The target is an ArnR1-like winged helix-turn-helix domain-containing protein from Pyrobaculum, possibly just one domain of it, and the binder is a nanobody.

Target sequence: MIDVKDLASRITVADVAVLAVLFAYGGELAEGDLLYHVSKLGYDAELRYLWELKLVEFDAGYWRLTRRGVELLEAVDDVMKLFDRAKIRERIKAKK

Starting nanobody: QVQLQESGGGLVQAGGSLRLSCAASGRTRYTNGMGWFRQAPGKEREFVAAIRWSDGITKYVDSVKGRFTISRDNSKNTVYLEMNSLKPEDTAVYYCGAIFRASLGRRAMESVLYWGQGTQVTVSS

The site on the target has a helical face carrying Phe23, Arg67, Val70, Leu73, Glu74 and Asp77, a loop at Gly26, and strands bearing Glu28, Asp59, Arg64 and Leu65. The nanobody meets it with its CDR1 and CDR3 loops. Numbering runs sequentially along each chain and follows no antibody scheme.

Every structure and outcome here is computed, and none has been measured. Each trial modifies the parent, meaning the best design so far.

Problem: The binder's Phe100, in CDR3, rests against target Thr66, Arg67 and Val70. What does F100Y do?

Solution: It is predicted to weaken binding. The variant has no reliable pose, so we can only infer that the added hydroxyl is awkward at this partly nonpolar patch.

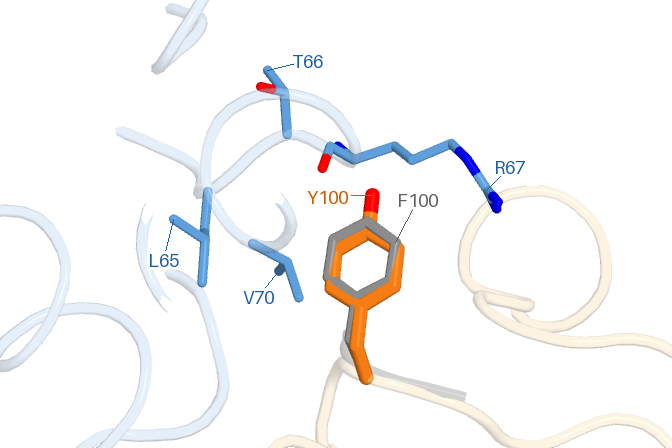
F100Y beside target Leu65, Thr66, Arg67 and Val70, with the old side chain gray, the new one orange and target residues blue. In every panel, a dashed line is a polar contact in that particular model; the text goes by what most predictions agree on, which may be fewer bonds.

Problem: In CDR1, Asn32 lies against target Phe23. How does N32Y fare?

Solution: The variant is predicted to bind more tightly and becomes the parent. Tyr32 packs against target Phe23 and Gly26 and hydrogen-bonds to the backbone of Phe23, Ala24 and Gly26. Its ring probably supplies both nonpolar surface and the reach to bring a hydroxyl to that backbone.

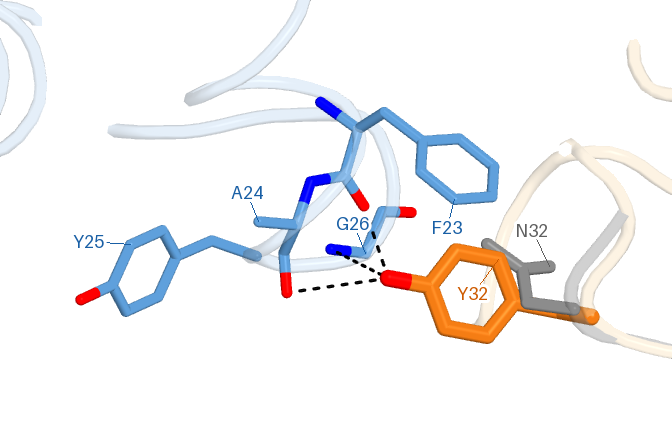
N32Y with target Phe23, Ala24, Tyr25 and Gly26.

Problem: The binder's Arg101 forms a salt bridge with target Glu57 and a hydrogen bond to the Leu65 backbone. Its Arg107 pairs with target Asp59 and leans on Arg64, a like charge that Arg101 also approaches. Ser103 has no steady partner. What follows from R101S, S103N and R107Y together?

Solution: Computed binding goes up, and all three are carried forward. Ser101 grazes target Gly26, Asn103 grazes Gly26 and Glu28, and Tyr107 packs against Arg64. Relief of repulsion near Arg64 may outweigh the lost salt bridges, though no single substitution can take the credit.

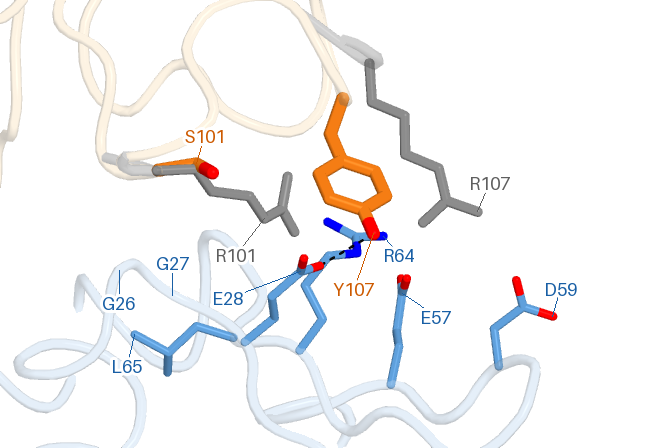
R101S and R107Y among target Gly26, Glu28, Glu57, Asp59, Arg64 and Leu65.

Problem: Arg29, in CDR1, makes a salt bridge with target Asp77. What is the effect of R29Y?

Solution: A large predicted loss. Tyr29 settles against target Phe23, while the binder's Arg106 loses its salt bridge to target Glu28 and its Tyr114 stops packing on Glu74. The new ring contact apparently cannot replace the charge pair.

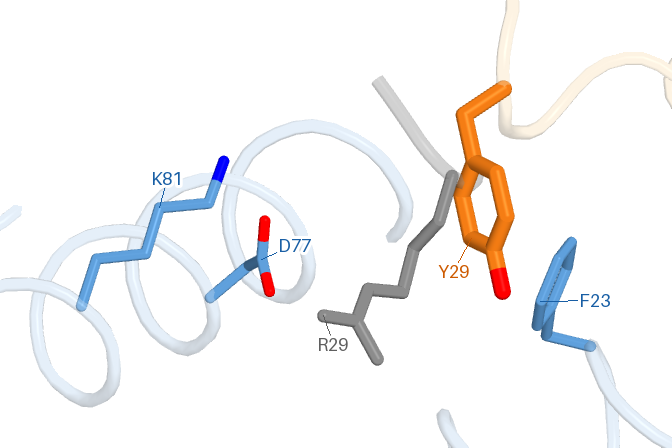
R29Y near target Phe23, Asp77 and Lys81.

Problem: The binder's Ser101 only brushes target Gly26. What happens with S101G?

Solution: The variant is predicted to bind far more weakly, with no dependable pose. So light a contact does not explain this, but glycine may leave CDR3 too flexible to hold its shape.

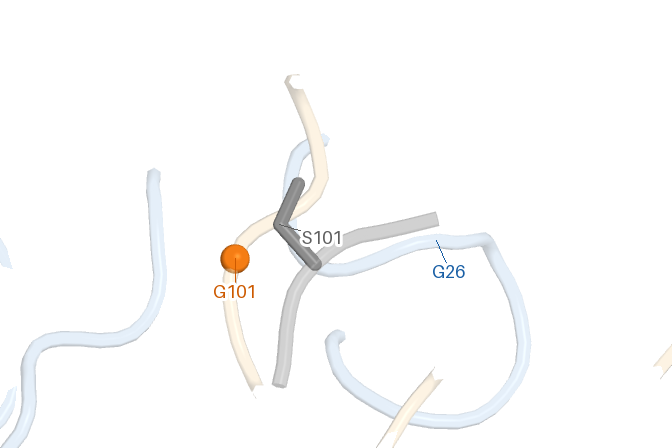
S101G beside target Gly26.

Problem: Return to the binder's Phe100, lying on target Thr66, Arg67 and Val70. How does F100Q compare with the parent?

Solution: Computed binding goes down sharply, and no convincing complex emerges. Glutamine, like tyrosine, adds polarity, and it also gives up the ring, which suggests that this patch prefers a nonpolar aromatic.

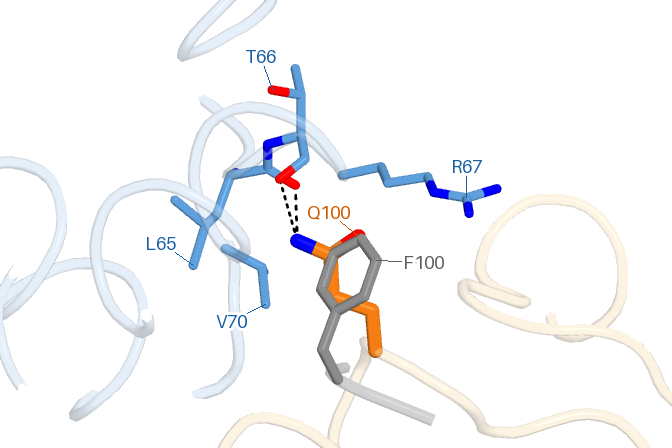
F100Q with target Leu65, Thr66, Arg67 and Val70.

Problem: The binder's Arg29 pairs with target Asp77, and its Val112 skims Arg67. Its Leu113 packs against target Val70 and hydrogen-bonds through its backbone to Arg67. What comes of R29G, V112I and L113Y?

Solution: The set is predicted to be very harmful, and the pose shifts. Gly29 barely reaches target Phe23, and Ile112 has no steady contact. Tyr113 keeps the Arg67 bond but trades Val70 for Leu65, Thr66 and Arg67. The binder's Gln1 and Arg27 pick up contacts, while Thr28, Tyr32 and Phe100 each lose one. The missing Arg29 charge and the extra bulk at 113 are both plausible causes.

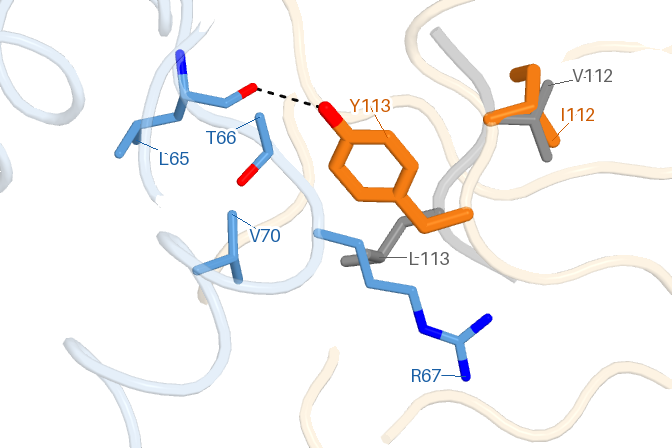
L113Y and V112I near target Leu65, Thr66, Arg67 and Val70, with the old binder laid onto the new pose.

Problem: The binder's Thr31 grazes target Phe23, its Tyr32 holds the Phe23 to Gly26 stretch, and its Phe100 covers Thr66, Arg67 and Val70. What do T31I, Y32R and F100Y do together?

Solution: They are predicted to weaken binding greatly. Ile31 has no steady contact, and Arg32 holds only target Phe23. Tyr100 keeps the packing and adds hydrogen bonds to the target's Leu65 and Arg67 backbone. The binder's Arg27 gains contacts, but Thr28, Tyr107 and Leu113 lose some. The new bonds seem not to repay the disruption, though the blame cannot be divided.

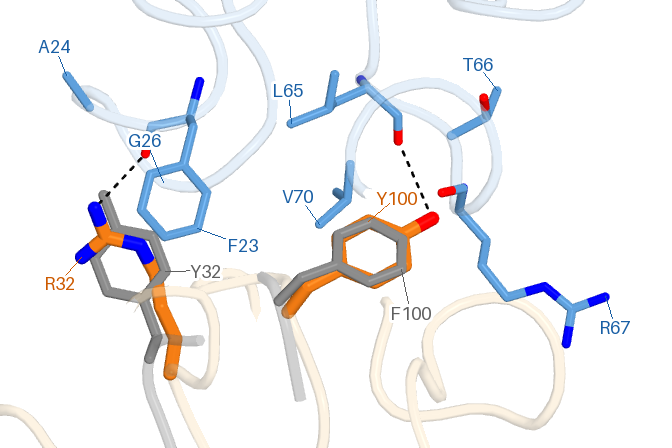
F100Y and Y32R with target Phe23, Ala24, Gly26, Leu65, Thr66, Arg67 and Val70.

Problem: The binder's Arg29 pairs with target Asp77, and its Tyr107 lies on Arg64. Its Ala102 sits against target Gly26, sharing a backbone-to-backbone hydrogen bond. How do R29K, A102V and Y107M fare?

Solution: Computed binding drops steeply, leaving no trustworthy pose. Lysine keeps the charge but is shorter, valine may crowd the target's Gly26, and methionine lacks a flat face for Arg64. Any of these could contribute.

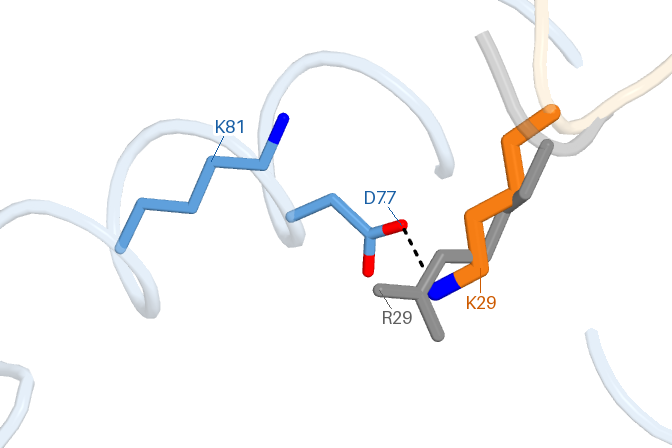
R29K near target Asp77 and Lys81.

Problem: The binder's Tyr32 holds target Phe23, Ala24 and Gly26, its Asn103 brushes Gly26 and Glu28, and its Tyr107 rests on Arg64. What if Y32N, N103S and Y107R restore the starting residues?

Solution: The variant is predicted to bind much more weakly. Asn32 keeps only the packing on target Phe23, and Ser103 grazes Gly26. Arg107 pairs with target Glu57 but again sits beside Arg64. Lost backbone bonds and renewed repulsion probably matter, in line with the earlier trials.

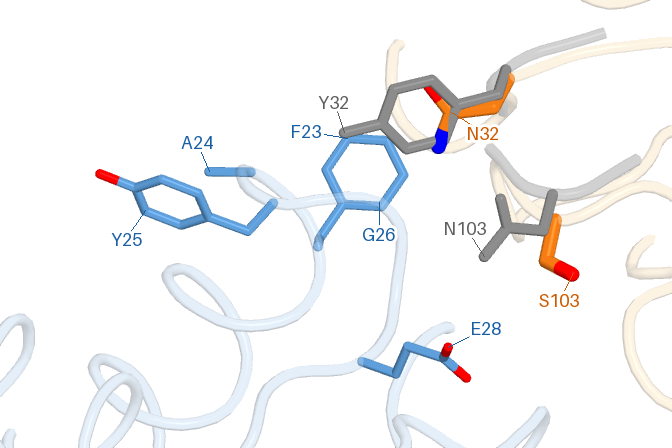
Y32N and N103S with target Phe23, Ala24, Tyr25, Gly26 and Glu28.

Problem: The binder's Tyr30 spreads over target Phe23, Val70, Leu73, Glu74 and Asp77, and its Tyr32 holds the Gly26 loop. Its Glu110 pairs with target Arg64 but lies near the like-charged Glu57. What results from Y30H, Y32T and E110L?

Solution: A heavy predicted loss, with no reliable pose. Shrinking both tyrosines likely removes much of CDR1's grip, although the change at 110 cannot be judged separately.

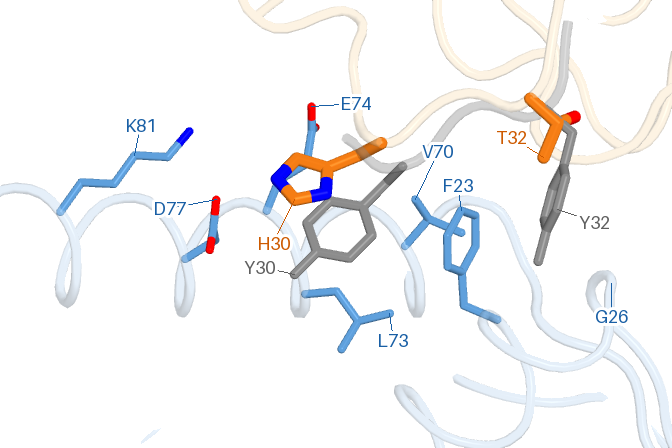
Y30H and Y32T near target Phe23, Gly26, Val70, Leu73, Glu74 and Asp77, with the variant laid onto the earlier design's pose.

Problem: Tyr114, in CDR3, packs against target Glu74 and hydrogen-bonds to it. What does Y114V do?

Solution: It is predicted to be harmless but no improvement, so the parent stays. Val114 has no steady contact, and the binder's Thr28 loses its bond to target Glu74. The binder's Arg27 may compensate by engaging target Asp78 and the Glu74 backbone.

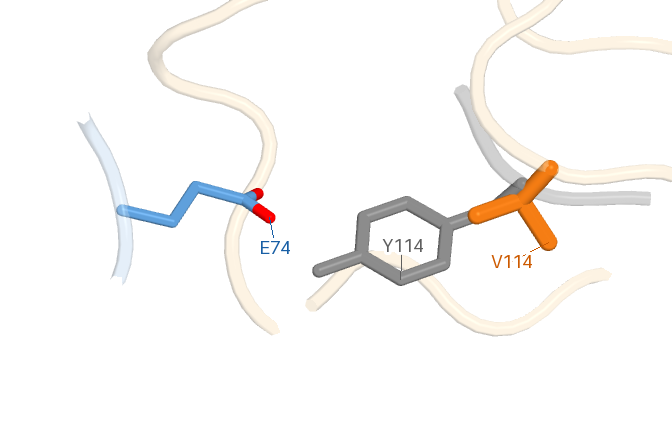
Y114V beside target Glu74.

Problem: The binder's Thr31 lightly touches target Phe23. How does T31I fare alone?

Solution: Computed binding is about unchanged, and the substitution is not kept. Ile31 touches target Phe23 just as lightly, and the binder's Arg106 loses its bridge to Glu28. Position 31 seems peripheral, so the earlier loss involving T31I more likely arose at 32 or 100.

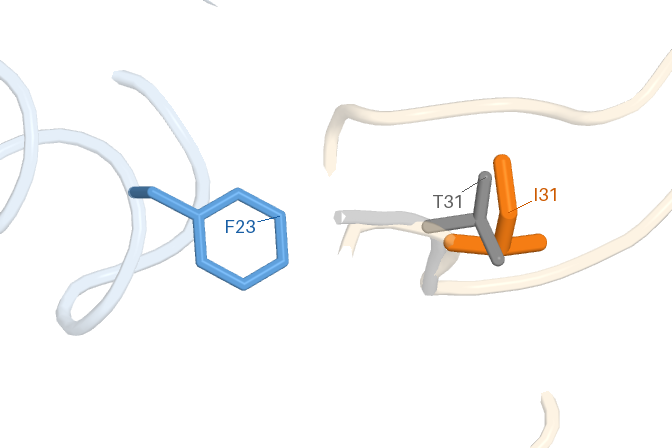
T31I beside target Phe23.

Problem: The binder's Tyr30 covers target Phe23, Val70, Leu73, Glu74 and Asp77. What is the effect of Y30V?

Solution: It is predicted to be severely harmful, and the pose becomes uncertain. Valine is hydrophobic but presumably too short to span this surface.

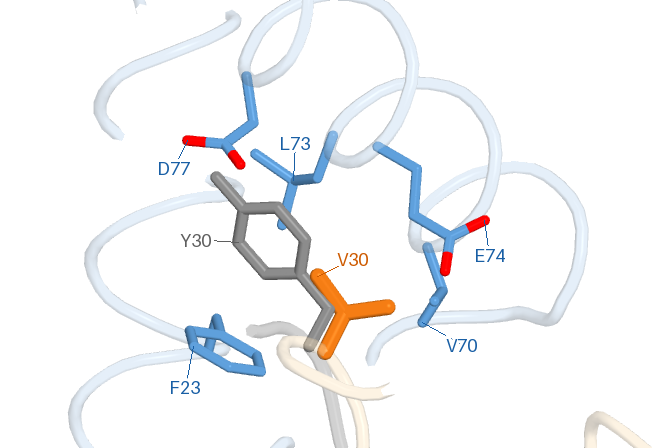
Y30V with target Phe23, Val70, Leu73, Glu74 and Asp77.

Problem: With the binder's Tyr30 on that same patch, what does Y30H do alone?

Solution: The variant is predicted to bind more weakly, though it suffers less than with valine. His30 keeps most of the packing and hydrogen-bonds to target Glu74, but no longer reaches Asp77. The binder's Arg29 and Leu113 gain contacts with Glu74 as Thr28 and Tyr114 lose some. A smaller, more polar ring appears to be only a partial replacement.

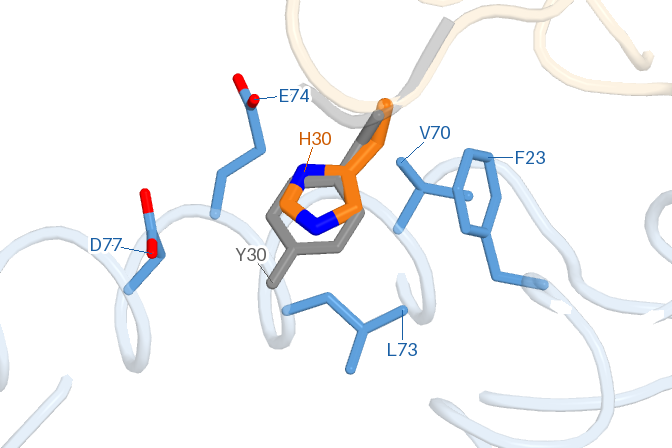
Y30H with target Phe23, Val70, Leu73, Glu74 and Asp77.

Problem: The binder's Tyr30 lies across the helical face, while its Tyr32 and Ala102 both pack against and hydrogen-bond to the target's Gly26 loop. What follows from Y30F, Y32M and A102V?

Solution: Computed binding goes far down. Phe30 loses target Val70, Met32 packs on Phe23 and Gly26 without hydrogen bonds, and Val102 barely meets Gly26. The binder's Arg106 and Tyr114 also lose contacts, while Val112 gains one. The loop probably needs its backbone bonded, which nonpolar packing cannot do.

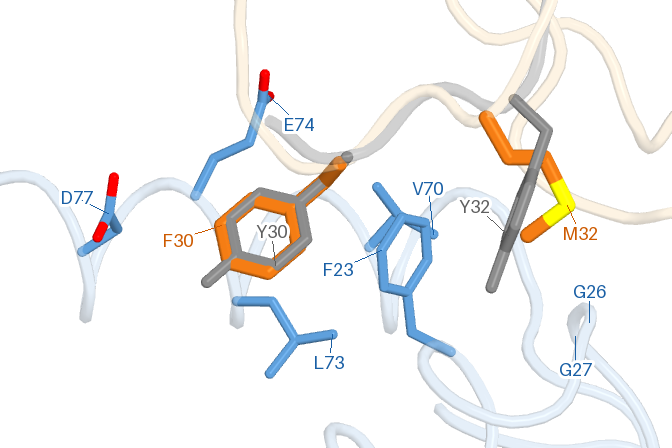
Y30F and Y32M with target Phe23, Gly26, Val70, Leu73, Glu74 and Asp77.

Problem: The binder's Thr28 hydrogen-bonds to target Glu74, its Tyr30 covers the helical face, and its Tyr32 holds the Gly26 loop. How do T28R, Y30N and Y32D fare?

Solution: They are predicted to weaken binding drastically, with no credible pose. Replacing both rings with short polar groups likely strips the cover from target Phe23. The effect of Arg28 itself stays unknown.

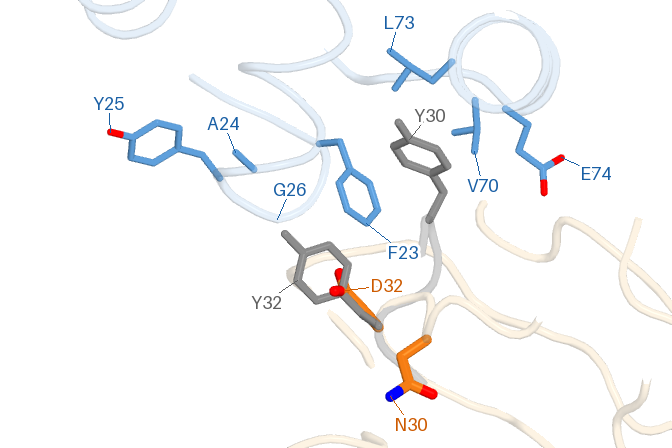
Y30N and Y32D near target Phe23, Ala24, Gly26, Val70, Leu73 and Glu74, with the variant laid onto the earlier design's pose.

Problem: Ala108, in CDR3, has no steady contact with the target. What does A108I do?

Solution: It brings a predicted gain and is kept. Ile108 has no steady contact either, while the binder's Arg106 switches its salt bridge from target Glu28 to Asp59. The contacts do not really explain the gain, though a larger side chain may help shape the loop.

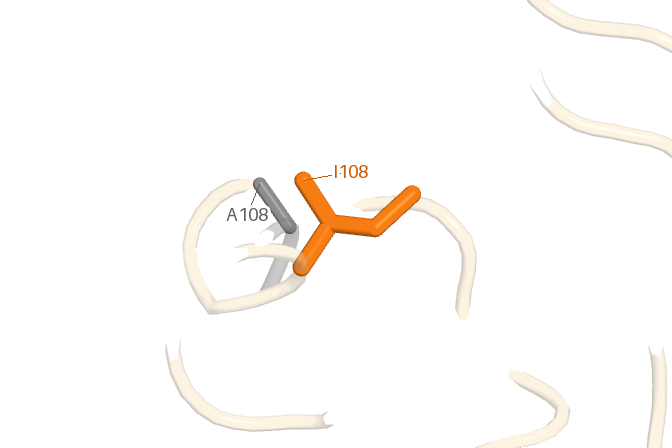
A108I, with no target residue close enough to be drawn.

The best design overall carries N32Y, R101S, S103N, R107Y and A108I. It has a confidently modelled interface and is predicted to bind far more tightly than the start.

Final nanobody: QVQLQESGGGLVQAGGSLRLSCAASGRTRYTYGMGWFRQAPGKEREFVAAIRWSDGITKYVDSVKGRFTISRDNSKNTVYLEMNSLKPEDTAVYYCGAIFSANLGRYIMESVLYWGQGTQVTVSS

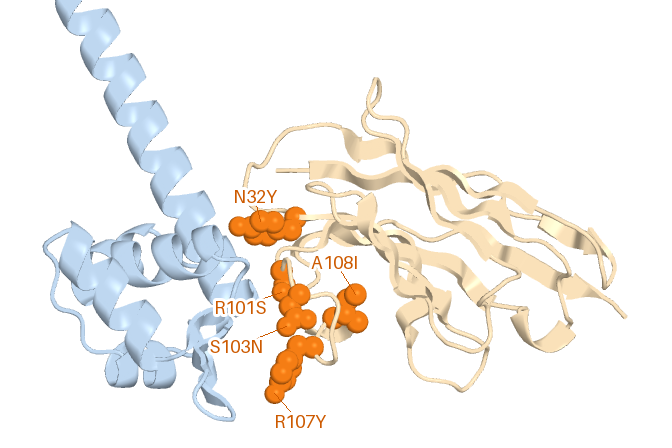
The final complex, with the target pale blue, the binder pale orange and side chains that differ from the start as orange spheres.

On the helical face, the predictions favor broad aromatic rings: the binder's Tyr30 over target Phe23, Val70 and Leu73, with a hydrogen bond to Asp77, and its Phe100 against Thr66, Arg67 and Val70. The binder's Arg29 supplies a positive charge for target Asp77, and its Leu113 adds packing on Val70.

At the target's Gly26 loop, they favor tyrosine at binder position 32, which both packs and bonds to the backbone. The small Ser101 and Ala102 also hydrogen-bond there in the final model. Along the target's strands, the binder's Asn103 meets Glu28, Arg106 pairs with Asp59, and Tyr107 lies on Arg64 and bonds to Asp59, although none of these is tested alone. Isoleucine is favored at binder position 108, apparently indirectly, and positions 31 and 114 each tolerate the substitution tried.

The predictions argue against smaller side chains at binder positions 30 and 32, added polarity at 100, glycine at 101 and loss of the charge at 29. Less certainly, because these come only in combinations, they disfavor extra bulk at 102 or 113 and arginines crowded against the target's Arg64.